The binder covers an exposed β-strand of the phage-like protein YoqJ from Oscillospiraceae, along with the loops at either end and a partly hydrophobic patch on the neighbouring helices. All structures and binding effects here, however plausible, are computed rather than measured.

Target sequence: MGGVYVSGVCFTGHRSIKEPLSNLYRRLDRAIEKAVTDYKAMDFYVGGAVGFDMIAALRVLRLKKKYGSVHLHLVLPCPIPEMVIKWSDEDKAVFDDILNRADSITVISDRYYDGCMKDRNQRLVDLADTLCICYWNENDNRSGTGQTVRMAERKGIKICNLYKTPTIYK

Starting minibinder: MRVSARREGDRVVVRRTRGDSGSRLIIIVENPRSDESLYRVVEQFPPRMPPEAAEAIRRLVRAL

Predicted complex (target, then binder):
Amino acid sequence: MGGVYVSGVCFTGHRSIKEPLSNLYRRLDRAIEKAVTDYKAMDFYVGGAVGFDMIAALRVLRLKKKYGSVHLHLVLPCPIPEMVIKWSDEDKAVFDDILNRADSITVISDRYYDGCMKDRNQRLVDLADTLCICYWNENDNRSGTGQTVRMAERKGIKICNLYKTPTIYK
Amino acid sequence: MRVSARREGDRVVVRRTRGDSGSRLIIIVENPRSDESLYRVVEQFPPRMPPEAAEAIRRLVRAL
């Protein structure tokens, strides 16, 4: 019987996914399941942004059906009205579904301010003690995703980057 | 519906059952600036809260 870990996994990734989602789902599901089976991860923290965050939340919720120990935690930078101002109706609907199925929701500030997204990203990394699963194009050197991955690297937790450079045809 | 709220240092932790399902939700608001702003954040979860539950949360927040 292996040791008992207090084990948290955070997610960070780009808002745009430029590959077929089924390909990303396969790699993401494998990474989440490995975290559960190999590292005994129980607590999964996502930031609630459109794109990779929502995909990760949905895949965690799917795996939660297989593993009763899995919990989804949202870490939001500010109140929802301020977050979703420019979101499509479809993105809002997906987010509402995630909100109804999450195990916890943390709101790190009761109002929007410059820097709340960065502070939220730091909190995700602070809560993770095992692994950061990311979707980061390393050639995008000024993204918020890269900033969060570098925070995780400074903390010394493992990084699993699922991003693949798109194939360019013709 | 069951609702409780506690102040834990620099954060307020609200525990509640979800609407019809009875499942649990934990809402954590860090560093709230006022009772009113804390209440406004807490009441947004979930959107279908019945009026008596919203008033119960209002009362709990004022008591913290």

The binder has 64 residues, so any higher number below belongs to the target. Its third strand pairs with the target's backbone from D103 to V107, using I26, I28 and E30. Its helix lays S37, V41, Q44 and F45 alongside, and R18 reaches over from the second strand. Each design is compared with the parent sequence, meaning the best one so far.

The first design combines S37N and V41N, and it is predicted to bind far less favorably than the parent sequence. In the parent, S37 hydrogen-bonds to the target's D110, while V41 rests against P79, V107 and D110. The variant cannot be placed reliably. A polar amide may be costly in valine's largely nonpolar seat, though either mutation could be responsible.

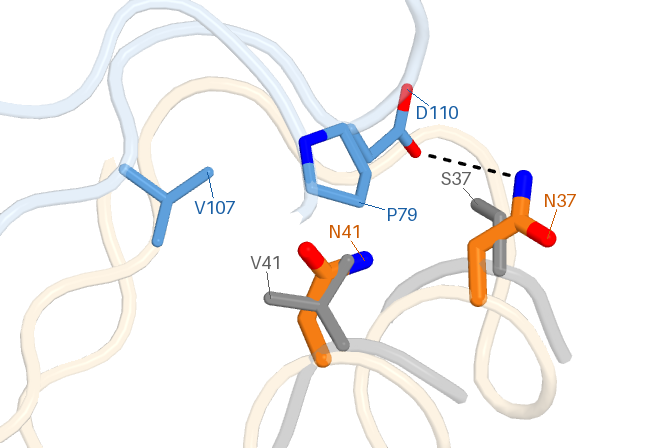
S37N and V41N beside target P79, V107 and D110, with old side chains gray, new ones orange and target residues blue. Here and below, any dashes link polar atoms that lie close in one sampled model; some don't hold up in repeat predictions, and the text doesn't count them.

I27V with V29L, both in the third strand, is predicted to loosen the binder's hold. Position 27 only grazes the target's I105 with either side chain. L29 settles against V107 and D110, where valine just brushed V107, and the binder's R33 gains a salt bridge to D110. These added contacts do not explain the loss.

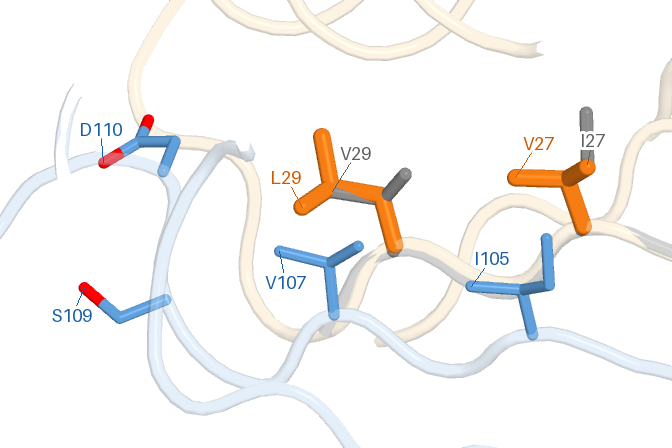
I27V and V29L with target I105, V107, S109 and D110.

The R18N variant looks like a worse binder in the model. Arginine lies against the target's N100 and hydrogen-bonds to the backbone of L99, N100 and A102, where a helix ends. Asparagine makes no lasting contact, presumably because it is too short to reach the carbonyls exposed there.

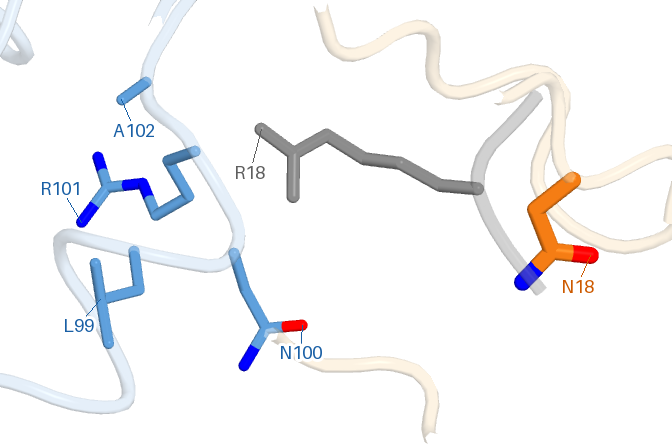
R18N near target L99, N100, R101 and A102.

With V41W, the computed binding is much less favorable than the parent's. Valine fits against the target's P79, V107 and D110, whereas the tryptophan variant yields no dependable arrangement of the complex. The likely trouble is bulk, since an indole here could wedge the binder's helix away from the surface.

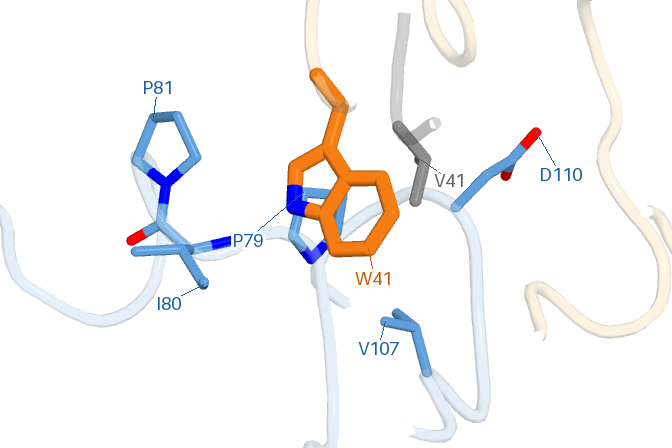
V41W among target P79, I80, P81, V107 and D110.

P46V tightens the predicted hold and is carried forward. Proline only skims the target's N100 and valine has no steady partner, so the benefit is probably indirect, perhaps from restoring a backbone NH to the binder's helix. Elsewhere L25 now meets S104, R48 meets I80, and R33 forms a salt bridge with D110, although R18 lets go of L99 and N100.

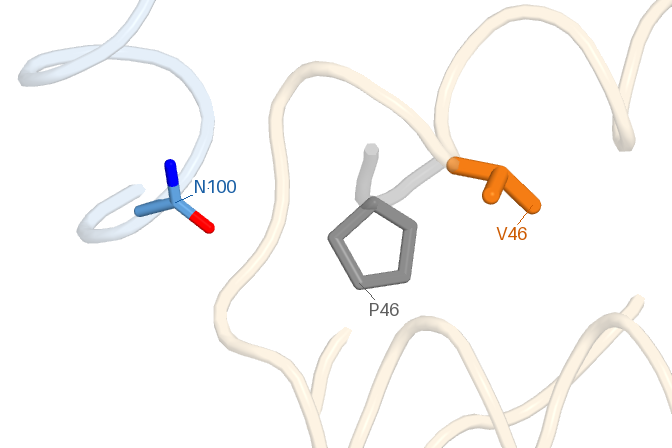
P46V and target N100.

The design carrying F45K and P50E looks, by prediction, like a far worse binder than its new parent. F45 sits on the target's I80, L99 and I105, while P50, in a loop, hardly reaches N100. No trustworthy complex emerges for the variant. Putting a charge on that hydrophobic patch is the likelier cause, but the pair does not separate the effects.

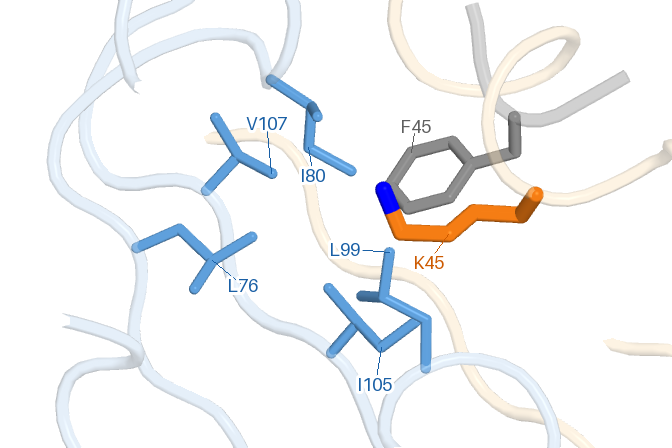
F45K against target L76, I80, L99, I105 and V107.

E30L is predicted to bind less favorably than the parent sequence. Leucine keeps the backbone pairing with the target's V107 and the packing against T106 and I108, but cannot replace glutamate's salt bridge to R123. That points to the charge as valuable, and a new hydrogen bond from the binder's Q44 to the I80 backbone apparently fails to compensate.

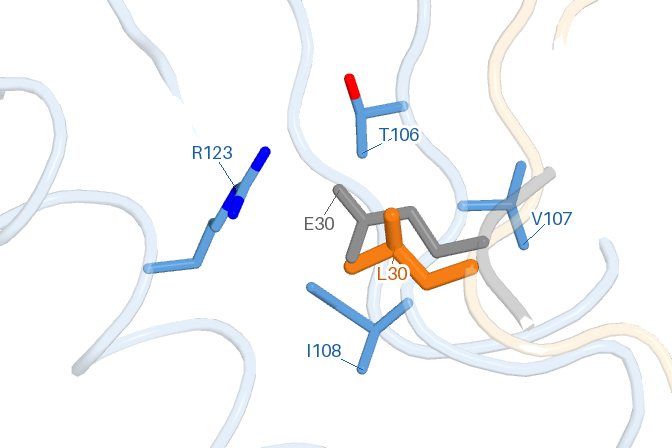
E30L with target T106, V107, I108 and R123.

V41F leaves the computed grip much looser. In this parent valine contacts the target's V107 and D110, and with phenylalanine the binder finds no convincing placement. Taken with the tryptophan result, this suggests that hydrophobicity is not enough at position 41 and the side chain must also be compact.

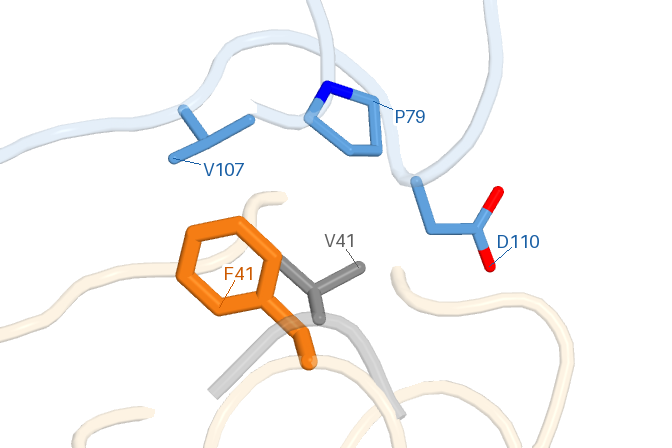
V41F beside target P79, V107 and D110.

I26T comes out of the modelling as a better binder and joins the parent sequence. Threonine preserves the backbone hydrogen bonds to the target's D103 and I105 but gives up packing against S104. The binder also loses R33's salt bridge and R48's contacts with I80 and D96, so contacts do not account for the gain. Possibly threonine, still β-branched and comfortable in a strand, better suits these polar neighbours.

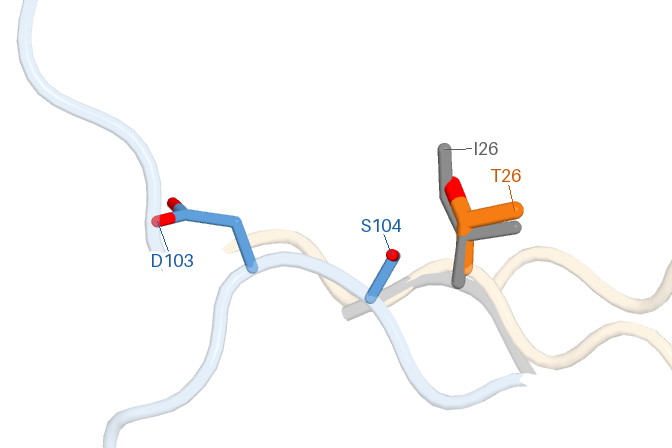
I26T next to target D103 and S104.

I27V with I28R is modelled as binding far less favorably than the parent. Arginine retains isoleucine's backbone bonds to the target's I105 and V107 and its packing on T106. Position 27 still grazes I105, and R33 regains its bridge to D110, so the contacts leave the drop unexplained. Losing a β-branched residue at 28 might unsettle the strand, but I27V also appeared in an earlier losing pair and cannot be cleared.

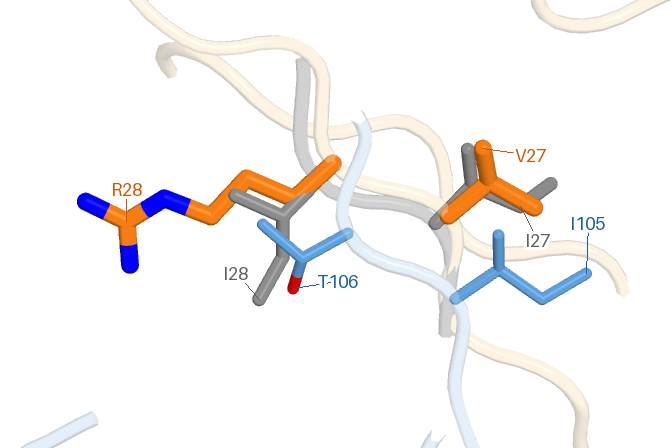
I27V and I28R across from target I105 and T106.

L25V with Q44D is expected to strengthen the hold, and both mutations are kept. The smaller valine withdraws from the target's S104 and I105, only brushing A102, D103 and I105. Aspartate rests against P81, where glutamine had merely skimmed I80. The binder's R18 recovers its hydrogen bond to the N100 backbone and R33 its bridge to D110. Neither mutation can take the credit alone.

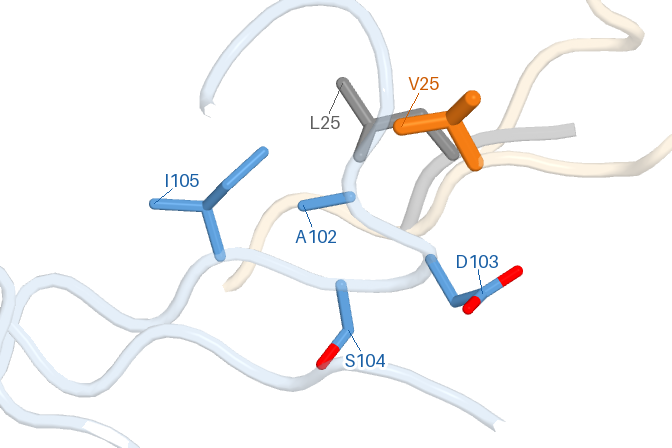
L25V with target A102, D103, S104 and I105.

The R16Y and V29I design looks like a better binder in the model and becomes the parent sequence. Position 16 has no stable target contact before or after, and 29 stays at the fringe of V107. Their neighbours do change: R18 regains the L99 backbone and its packing on N100, and I27 closes on I105. One or both mutations may help by adjusting the binder's own sheet.

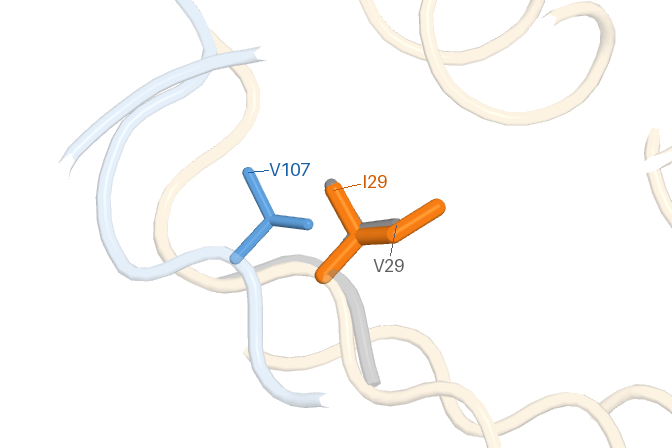
V29I and target V107.

For V25Y with E30N, the predicted binding is less favorable than the parent's. Tyrosine reaches further than valine, hydrogen-bonding to the target's L99 backbone and lying against A102 and I105, while T26 picks up S104 and D44 picks up I80. However, R18 loses its bonds to L99 and A102 and its packing on N100, perhaps displaced by the ring. N30 gives up both T106 and the R123 salt bridge. Either set of losses could outweigh the gains.

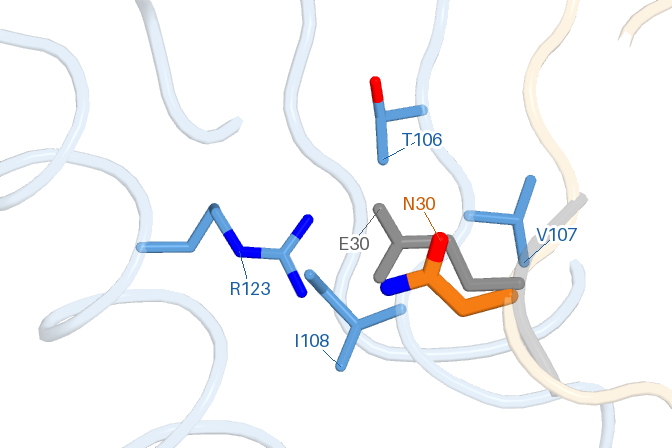
E30N near target T106, V107, I108 and R123.

Together, E30D and F45L greatly weaken the predicted hold. Aspartate keeps the salt bridge to the target's R123 but no longer lies against T106. Leucine touches I80 without spanning to I105 and V107 as the ring did. R18's bond to L99 and I27's packing on I105 also go. Both mutations are conservative, which suggests that reach matters at one or both sites.

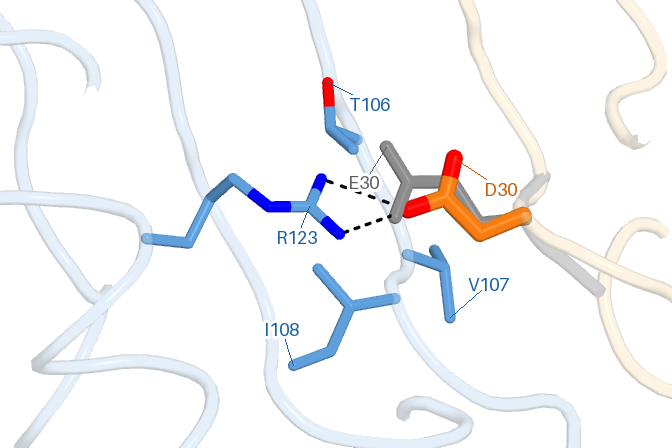
E30D alongside target T106, V107, I108 and R123.

The variant with R18H and E30G is modelled as a poorer binder than the parent. Histidine holds none of arginine's contacts with the target's L99, N100 and A102. Glycine keeps the backbone pairing with V107 but has no side chain for T106, I108 or R123, and I27 slips off I105. This agrees with the single mutations at 18 and 30, though the shares are unknown.

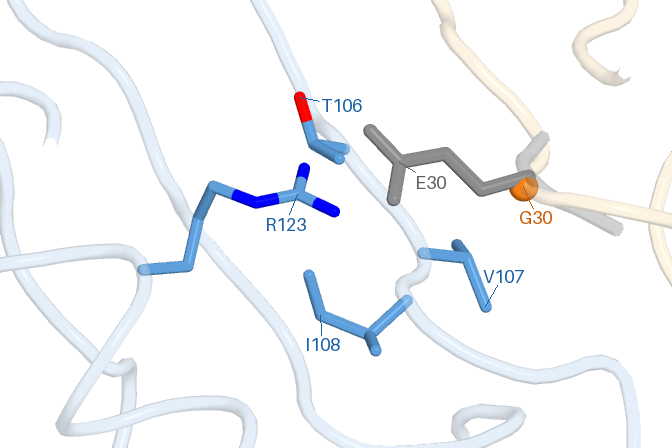
E30G with target T106, V107, I108 and R123.

P32N is expected to bind about as favorably as the parent sequence, which is retained. Either residue at this loop position only brushes the target's D110. The binder's N31 gains contact with S109, while I27 loses its packing on I105 and R33 its salt bridge. These shifts seem either minor or offsetting.

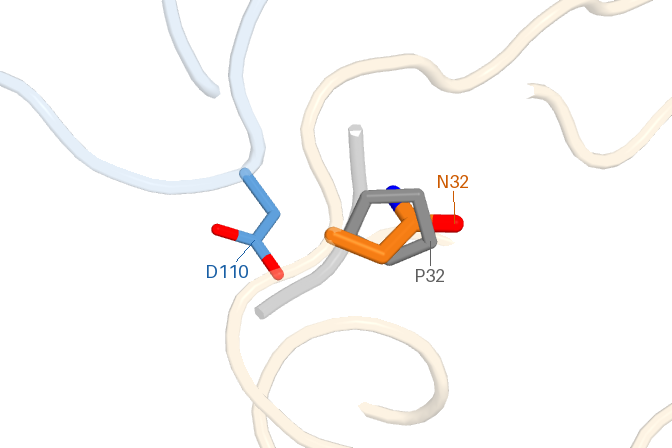
P32N beside target D110.

I28V with R40N leaves the computed hold about as it was, and neither is adopted. Valine makes the same backbone bonds to the target's I105 and V107 and still rests on T106, so a smaller β-branched residue appears adequate. Position 40, on the binder's helix, has no persistent contact as arginine or asparagine.

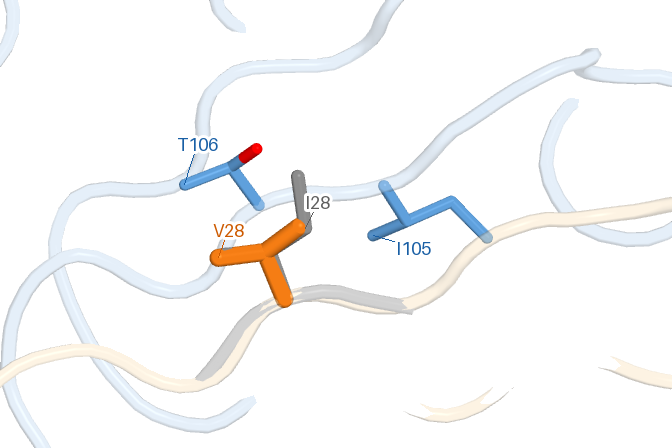
I28V opposite target I105 and T106.

N31G looks like neither a better nor a worse binder in the prediction, so the parent stands. Asparagine and glycine alike make only glancing contact with the target's D110, which suggests this loop side chain contributes little.

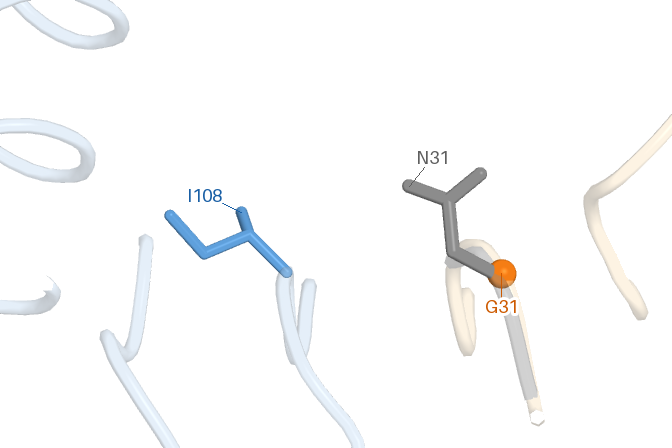
N31G near target I108.

The best design overall is the one made by R16Y and V29I, which also inherits P46V, I26T, L25V and Q44D. It is predicted to bind far better than the start, with a confidently modelled interface.

Final sequence: MRVSARREGDRVVVRYTRGDSGSRVTIIIENPRSDESLYRVVEDFVPRMPPEAAEAIRRLVRAL

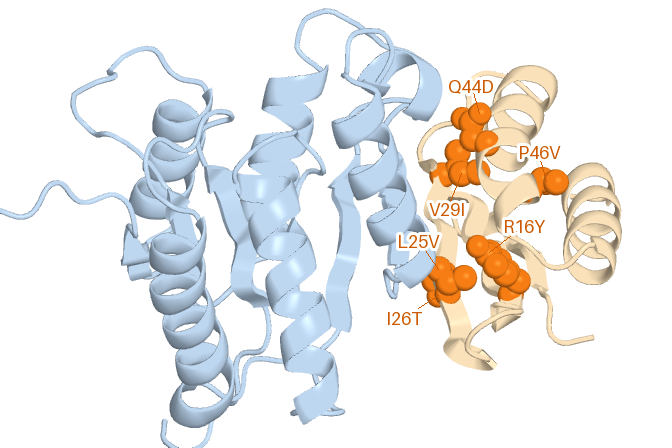
The final complex, with the target pale blue, the binder pale orange and side chains that differ from the start as orange spheres.

For this target, the predictions favor a binder strand that pairs with D103, I105 and V107 through positions 26, 28 and 30. Threonine suits 26, and isoleucine or valine serves at 28. Glutamate at 30 offers both a charge for R123 and the length to cover T106 and I108. At 18, a long arginine reaches the target's backbone around N100. On the binder's helix, the favored arrangement has compact valine at 41 against P79 and V107, and phenylalanine at 45 across I80, I105 and V107. Around these, S37 and R33 engage D110, D44 meets P81, and R48 pairs with D96 and N100, although none of those was changed alone.

The predictions argue against aromatic bulk at 41, shorter residues at 18 and removing the charge at 30. Less certainly, because they came in pairs, they disfavor asparagine at 37 or 41, valine at 27, arginine at 28, and lysine or leucine at 45. The predicted gains come from keeping the main anchors and adjusting nearby side chains that touch the target lightly or not at all.